A phenylalanine at the end of one target helix stood out at this site, with side chains from all three helices of the starting binder gathered around it. The target was coenzyme PQQ synthesis protein D (PqqD) from Shimia, or possibly one domain of it, and the binder was a 65-residue minibinder.

Target sequence: MKNVGYQNASLCWQAARECSVETNSKGAILTERACGTRHYLNATAAIVYLLCDKCHSTEDIAGFIAEQFSLENLPIDDVQGALDQLQAKGLIQRG

Starting design: MEEEEEEEIAGGFFSALLKRLNEEQFERLERGLERLEGISPERRELLRELLRLWREAYERYAARR

Predicted starting complex, target first:
Amino acid sequence: MKNVGYQNASLCWQAARECSVETNSKGAILTERACGTRHYLNATAAIVYLLCDKCHSTEDIAGFIAEQFSLENLPIDDVQGALDQLQAKGLIQRG
Amino acid sequence: MEEEEEEEIAGGFFSALLKRLNEEQFERLERGLERLEGISPERRELLRELLRLWREAYERYAARR
Repeated sequence: MKNVGYQNASLCWQAARECSVETNSKGAILTERACGTRHYLNATAAIVYLLCDKCHSTEDIAGFIAEQFSLENLPIDDVQGALDQLQAKGLIQRG
Repeated sequence: MEEEEEEEIAGGFFSALLKRLNEEQFERLERGLERLEGISPERRELLRELLRLWREAYERYAARR
């Protein structure tokens, strides 16, 4: 029983490009290794981005946040909003 | 008429979290990060740095009181 080679990755997020990550007082700067393009993320976006590591779905990210902050409901819409913006920048993808 | 206009990606989500934060919540968040599975050691270190930045923002917010 294994998931190797057959990916249910459509539920998980991952980086769409190789980027180096540098933290700063505002959040993070991502630099695409292929072209040097820089993306400036605030702390919230950077946290969400770093959780997009092929092991976390939208629900997993929302669950982590809800657990740590004792939220009554999973912040699915808020997390999805952050994911949508990261995806629009080409930084993450499903799968 | 100046409001919080330049918003983070999640709109008011970050601001709402800052209003709910306290020492206990930061301790929980830090423990949760250390227990988080599946992320690389490099990403975990970056998350630690971001949490420190968040704590600094919280401390500045609290210090205005």

All structures and binding outcomes here were computed, and none was measured.

## Variant 1: R20N

Binder Arg20, in helix 1, lay against target Leu71. R20N was predicted to be neutral for binding and was not kept. Asn20 held no steady contact, while binder Phe13 picked up target Val79, so the Leu71 contact appeared dispensable.

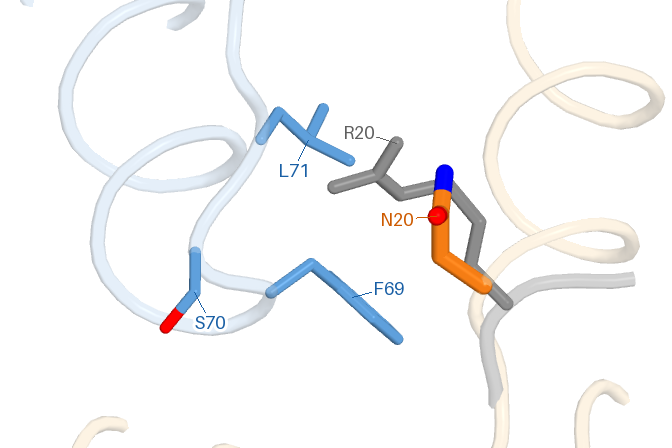
R20N near target Phe69, Ser70 and Leu71, with the old side chain gray, the new one orange and target residues blue. Dashes in these pictures mark polar contacts in a single prediction; some don't hold up in repeat predictions, and the text doesn't count them.

## Variant 2: L47F

Binder Leu47, in helix 3, packed against target Ile47 and Leu50. In predicted binding, L47F was neither a gain nor a loss, and leucine stayed. The ring also reached target Leu51 and Phe64, suggesting that this hydrophobic patch had spare room but offered little for filling it.

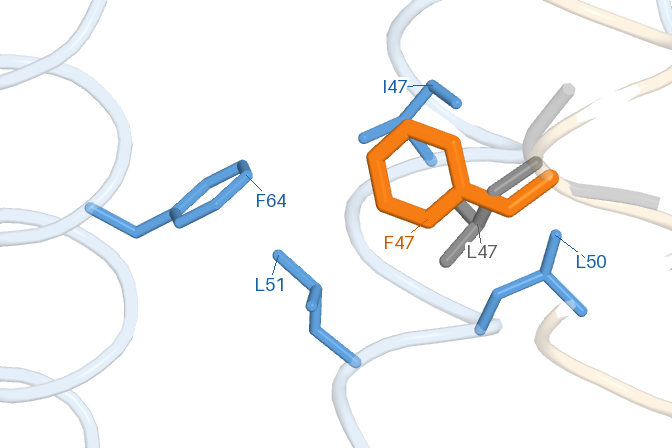
L47F with target Ile47, Leu50, Leu51 and Phe64.

## Variant 3: L50Q

The binder's own Leu50, also in helix 3, rested on target Thr23, Gly27, Ala46 and Ile47. With L50Q the binder was expected to stick just as before, and the change was dropped. Gln50 lost Thr23 but kept the rest and hydrogen-bonded to the Gly27 backbone, which may have offset its greater polarity.

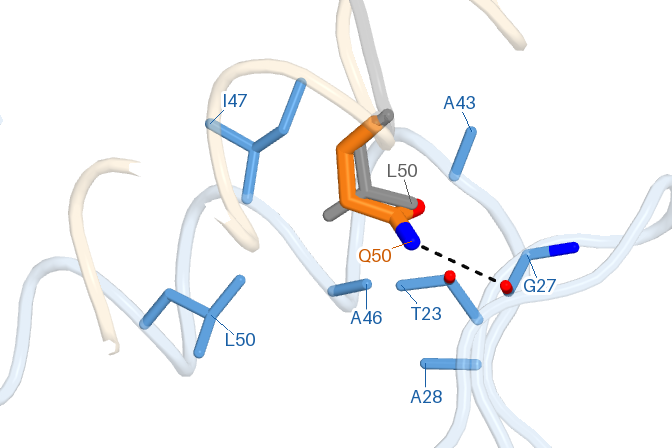
L50Q with target Thr23, Gly27, Ala46 and Ile47.

## Variant 4: Q25A

Binder Gln25, in helix 2, touched target Phe69. Q25A was predicted to bind more strongly and became the running best. Ala25 only grazed target Gln68, so new contacts did not explain the gain. Alanine may have steadied the helix or removed a polar group from beside the aromatic ring.

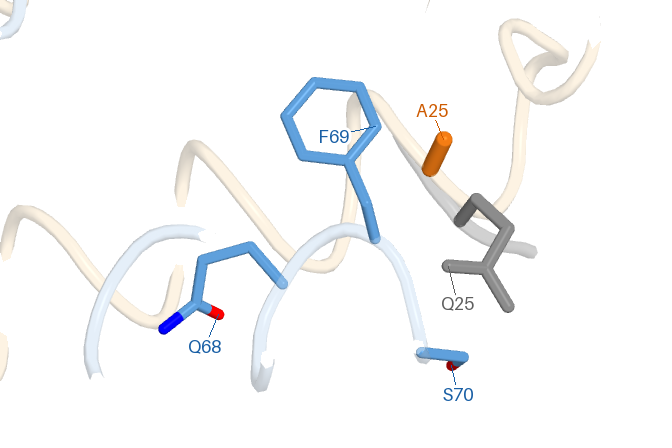
Q25A with target Gln68, Phe69 and Ser70.

## Variant 5: L53A

Binder Leu53, in helix 3, contacted target Thr23 and Asn24. Applied to this binder, L53A was predicted to be neutral and was not adopted. Ala53 retained only Asn24. This polar edge of the site probably had little use for a large hydrophobic group.

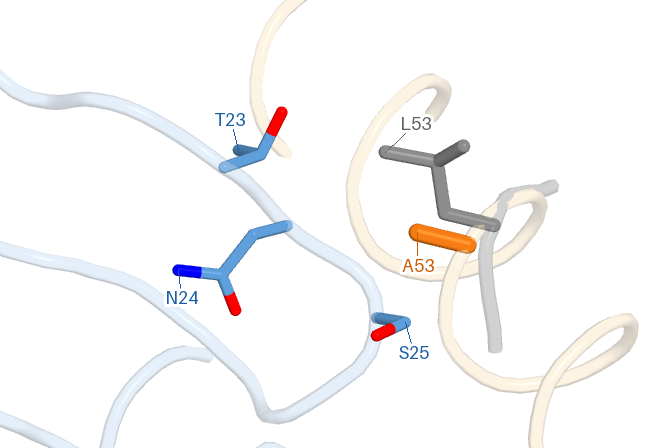
L53A with target Thr23, Asn24 and Ser25.

## Variant 6: L47Y

Binder Leu47 still sat on target Ile47 and Leu50. In predicted binding, L47Y was a step backward and was discarded. Tyr47 kept both contacts and added target Phe64. Since phenylalanine had been tolerated before Q25A, the likely cost was the hydroxyl, which found no hydrogen-bond partner on this nonpolar patch.

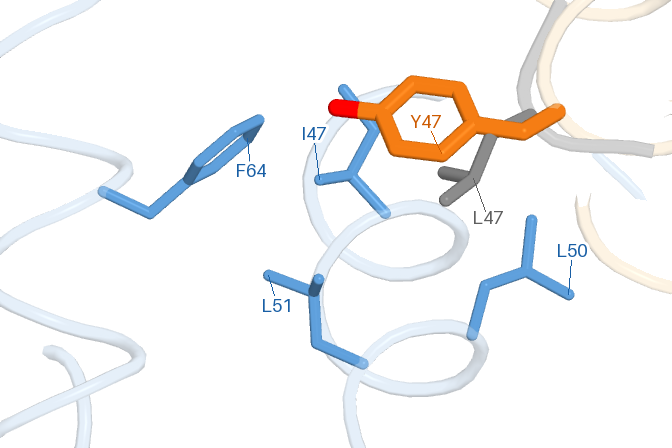
L47Y with target Ile47, Leu50, Leu51 and Phe64.

## Variant 7: E3Q

Binder Glu3, in the N-terminal loop, had no lasting contact with the target. E3Q left the modelled grip as it was and was not kept. Gln3 merely brushed target Gly36, Thr37 and Tyr40, so the charge here seemed unimportant.

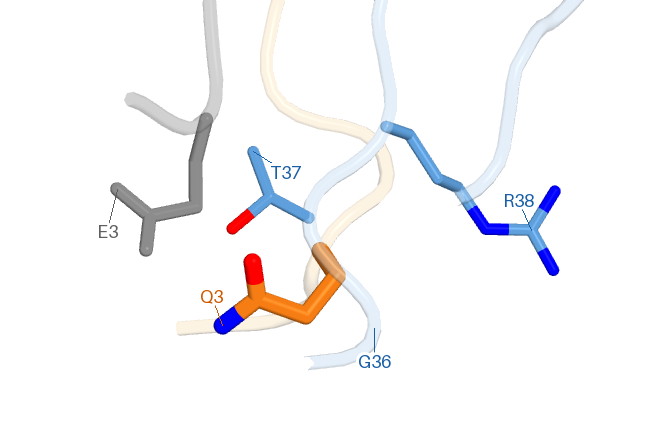
E3Q with target Gly36, Thr37 and Arg38, the old binder laid onto the new pose.

## Variant 8: E7S

Binder Glu7, in the same loop, skimmed target Tyr40. E7S was computed to be equivalent to the running best, which stood. Ser7 hydrogen-bonded to target His39, paired backbone to backbone with Tyr40 and touched Lys89, while binder Phe14 gained target Ala43. The cost of ordering a flexible loop may have cancelled these additions.

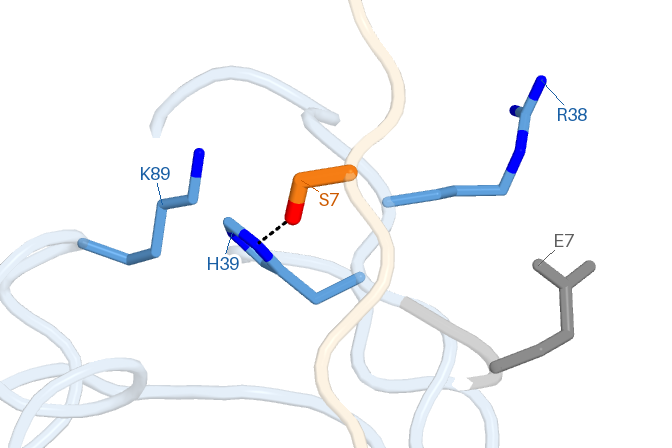
E7S with target Arg38, His39 and Lys89, the old binder laid onto the new pose.

## Variant 9: I9A

Binder Ile9, in the loop before helix 1, packed against target Ala45, Ala82 and Gln85 and made a backbone hydrogen bond to Gln85. I9A was predicted to be detrimental to binding, and isoleucine stayed. Ala9 held none of these contacts, suggesting that a larger hydrophobic side chain was needed to pin the loop down.

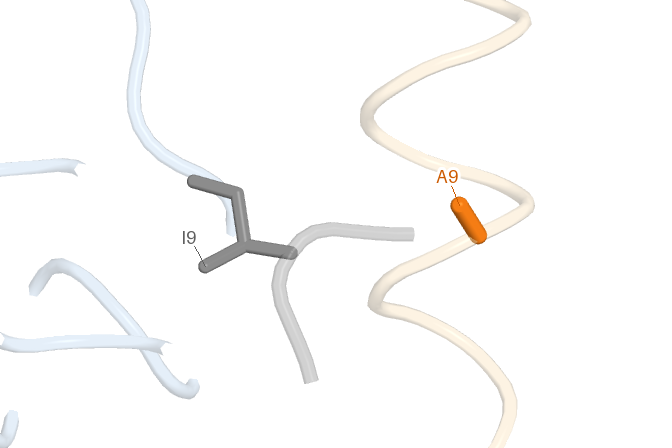
I9A, the old binder laid onto the new pose, with no target residue close enough to draw.

## Variant 10: F13L

Binder Phe13, in helix 1, lay on target Thr44, Ile65, Asp78 and Val79. In predicted binding, F13L was an improvement, and it joined Q25A in the running best. Leu13 gave up only Ile65. Nearby, binder Ile9 traded packing on target Gln85 for Lys89 and gained a backbone hydrogen bond to Asn42, while binder Ala10 reached target Ala45. The smaller side chain may have let the loop settle better.

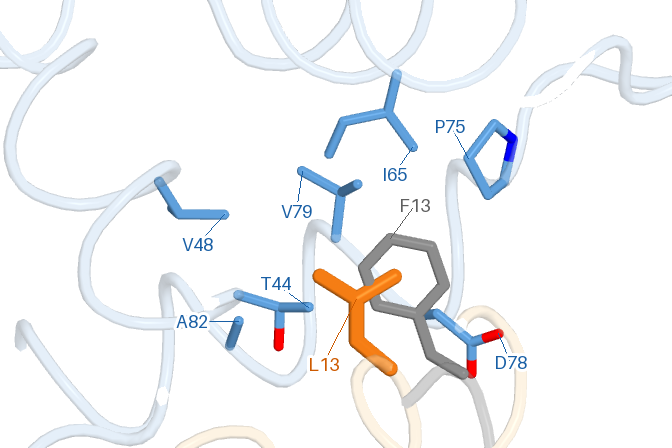
F13L with target Thr44, Ile65, Asp78 and Val79.

## Variant 11: I9V

Binder Ile9 now touched target Leu41, Ala45, Leu86 and Lys89, with its backbone bonded to Asn42. With I9V the binder was expected to hold about as tightly, and the change was set aside. Val9 kept everything but Leu86, and a salt bridge from binder Arg35 to target Glu67 also disappeared. Unlike alanine, valine apparently had enough bulk to anchor the loop.

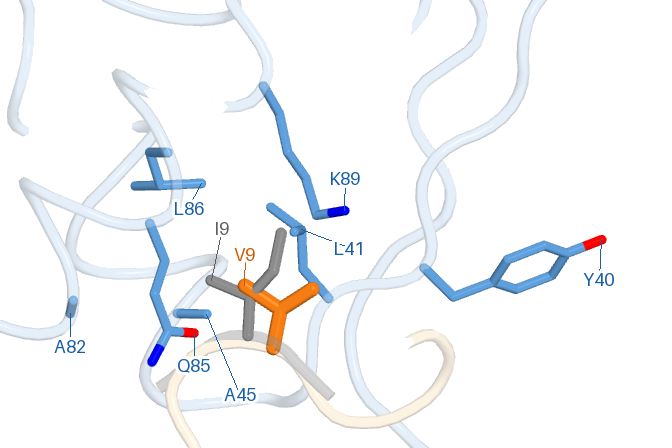
I9V with target Leu41, Ala45, Leu86 and Lys89.

## Variant 12: L53A

With F13L in place, binder Leu53 still met target Thr23 and Asn24. L53A again came out equivalent in predicted binding and was not kept. Ala53 barely reached target Asn24 and Ser25. Elsewhere, binder Ile9 regained target Gln85, and the backbones of binder Ala10 and Phe14 bonded to target Asn42 and Thr44, respectively. The repeat supported a minor role for Leu53.

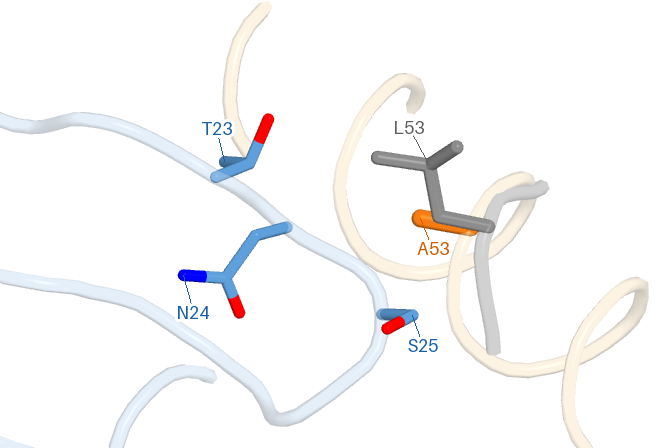
L53A with target Thr23, Asn24 and Ser25.

## Variant 13: R43Q

Binder Arg43, in helix 3, hydrogen-bonded to the backbone of target Tyr49, Leu50 and Cys52 and lay against Asp53. R43Q was predicted to be neutral, so arginine remained. Gln43 kept the Leu50 bond and the Asp53 contact, and binder Ile9 regained target Gln85. An uncharged donor seemed sufficient at the end of this target helix.

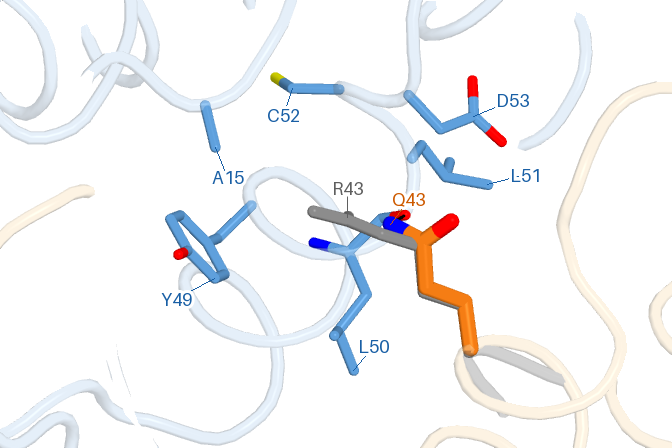
R43Q with target Tyr49, Leu50, Cys52 and Asp53.

## Variant 14: A16R

Binder Ala16, in helix 1, only just reached target Asp78. In predicted binding, A16R was an improvement over the running best and was carried forward. Arg16 formed a salt bridge with Asp78, the likeliest source of the gain, as its length and positive charge suited that carboxylate. Binder Ile9 also regained target Gln85, while binder Ala10 lost target Ala82.

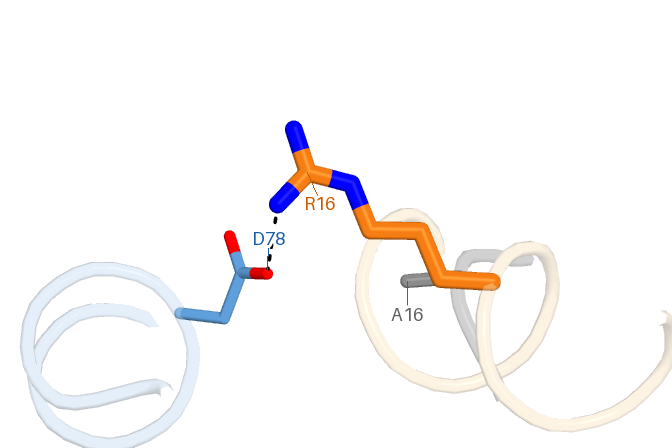
A16R with target Asp78.

## Variant 15: L50A

Binder Leu50 covered target Gly27, Ala43, Ala46 and Ile47. L50A was predicted to make the binder stick far less tightly and was rejected. Ala50 touched only target Thr23, which binder Leu53 lost. New contacts from binder Leu17, Glu37 and Ser40 to target Leu71, His56 and Asp53, respectively, did not compensate. Given glutamine's earlier tolerance, this hollow lined with small residues probably needed filling more than it needed strict hydrophobicity.

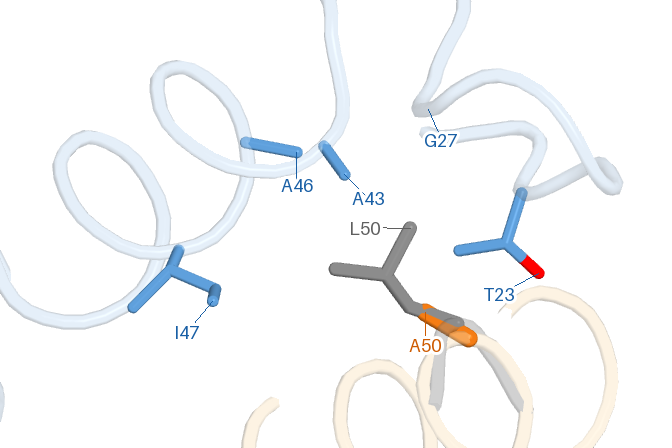
L50A with target Thr23, Gly27, Ala43, Ala46 and Ile47.

## Variant 16: W54F

Binder Trp54, in helix 3, spanned target Ala43, Ile47 and Phe69. W54F was computed to be much weaker than the running best, and tryptophan stayed. Phe54 kept only Ala43, and binder Glu8 stopped packing on target Asn42. The smaller ring was probably unable to bridge the two target helices as the indole had.

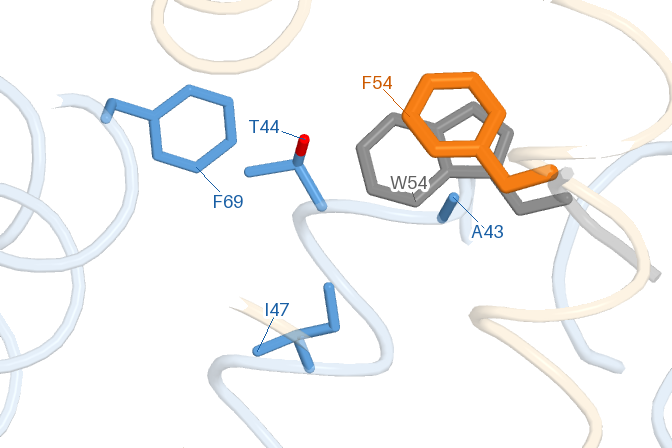
W54F with target Ala43, Thr44, Ile47 and Phe69.

## The final design and the site

The overall best design carried F13L/A16R/Q25A. It was predicted to bind far better than the starting design, with a confidently modelled interface.

Final design: MEEEEEEEIAGGLFSRLLKRLNEEAFERLERGLERLEGISPERRELLRELLRLWREAYERYAARR

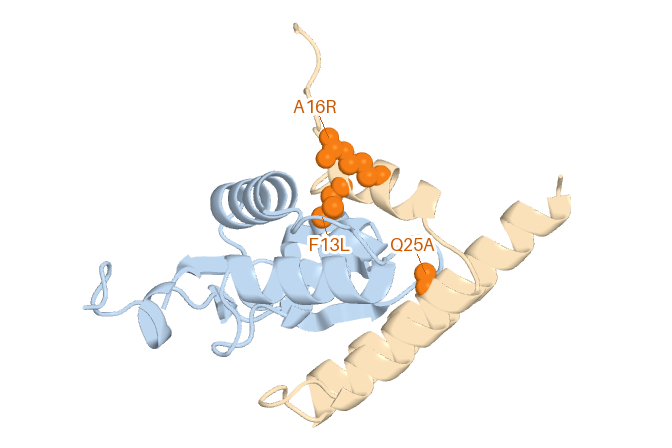
The final complex, with the target pale blue, the binder pale orange and side chains that differ from the start as orange spheres.

The predictions favored a well-filled core around target Ala43, Ala46, Ile47 and Phe69. That meant tryptophan at binder position 54 and a leucine-sized side chain at 50, where glutamine also served. Binder Leu17, Leu21 and Leu29 surrounded Phe69 too but were never varied. Position 47 accepted leucine or phenylalanine, and position 9 needed a branched hydrophobic anchor, isoleucine or valine, near target Leu41 and Ala45.

Around that core, the predictions preferred leucine to phenylalanine at binder position 13, alanine to glutamine at 25, and arginine at 16 facing target Asp78. Binder positions 3, 7, 20, 43 and 53 tolerated the changes tried, and extra contacts alone did not ensure a gain. The changes to avoid, by these predictions, were alanine at 9 or 50, tyrosine at 47 and the smaller ring of phenylalanine at 54.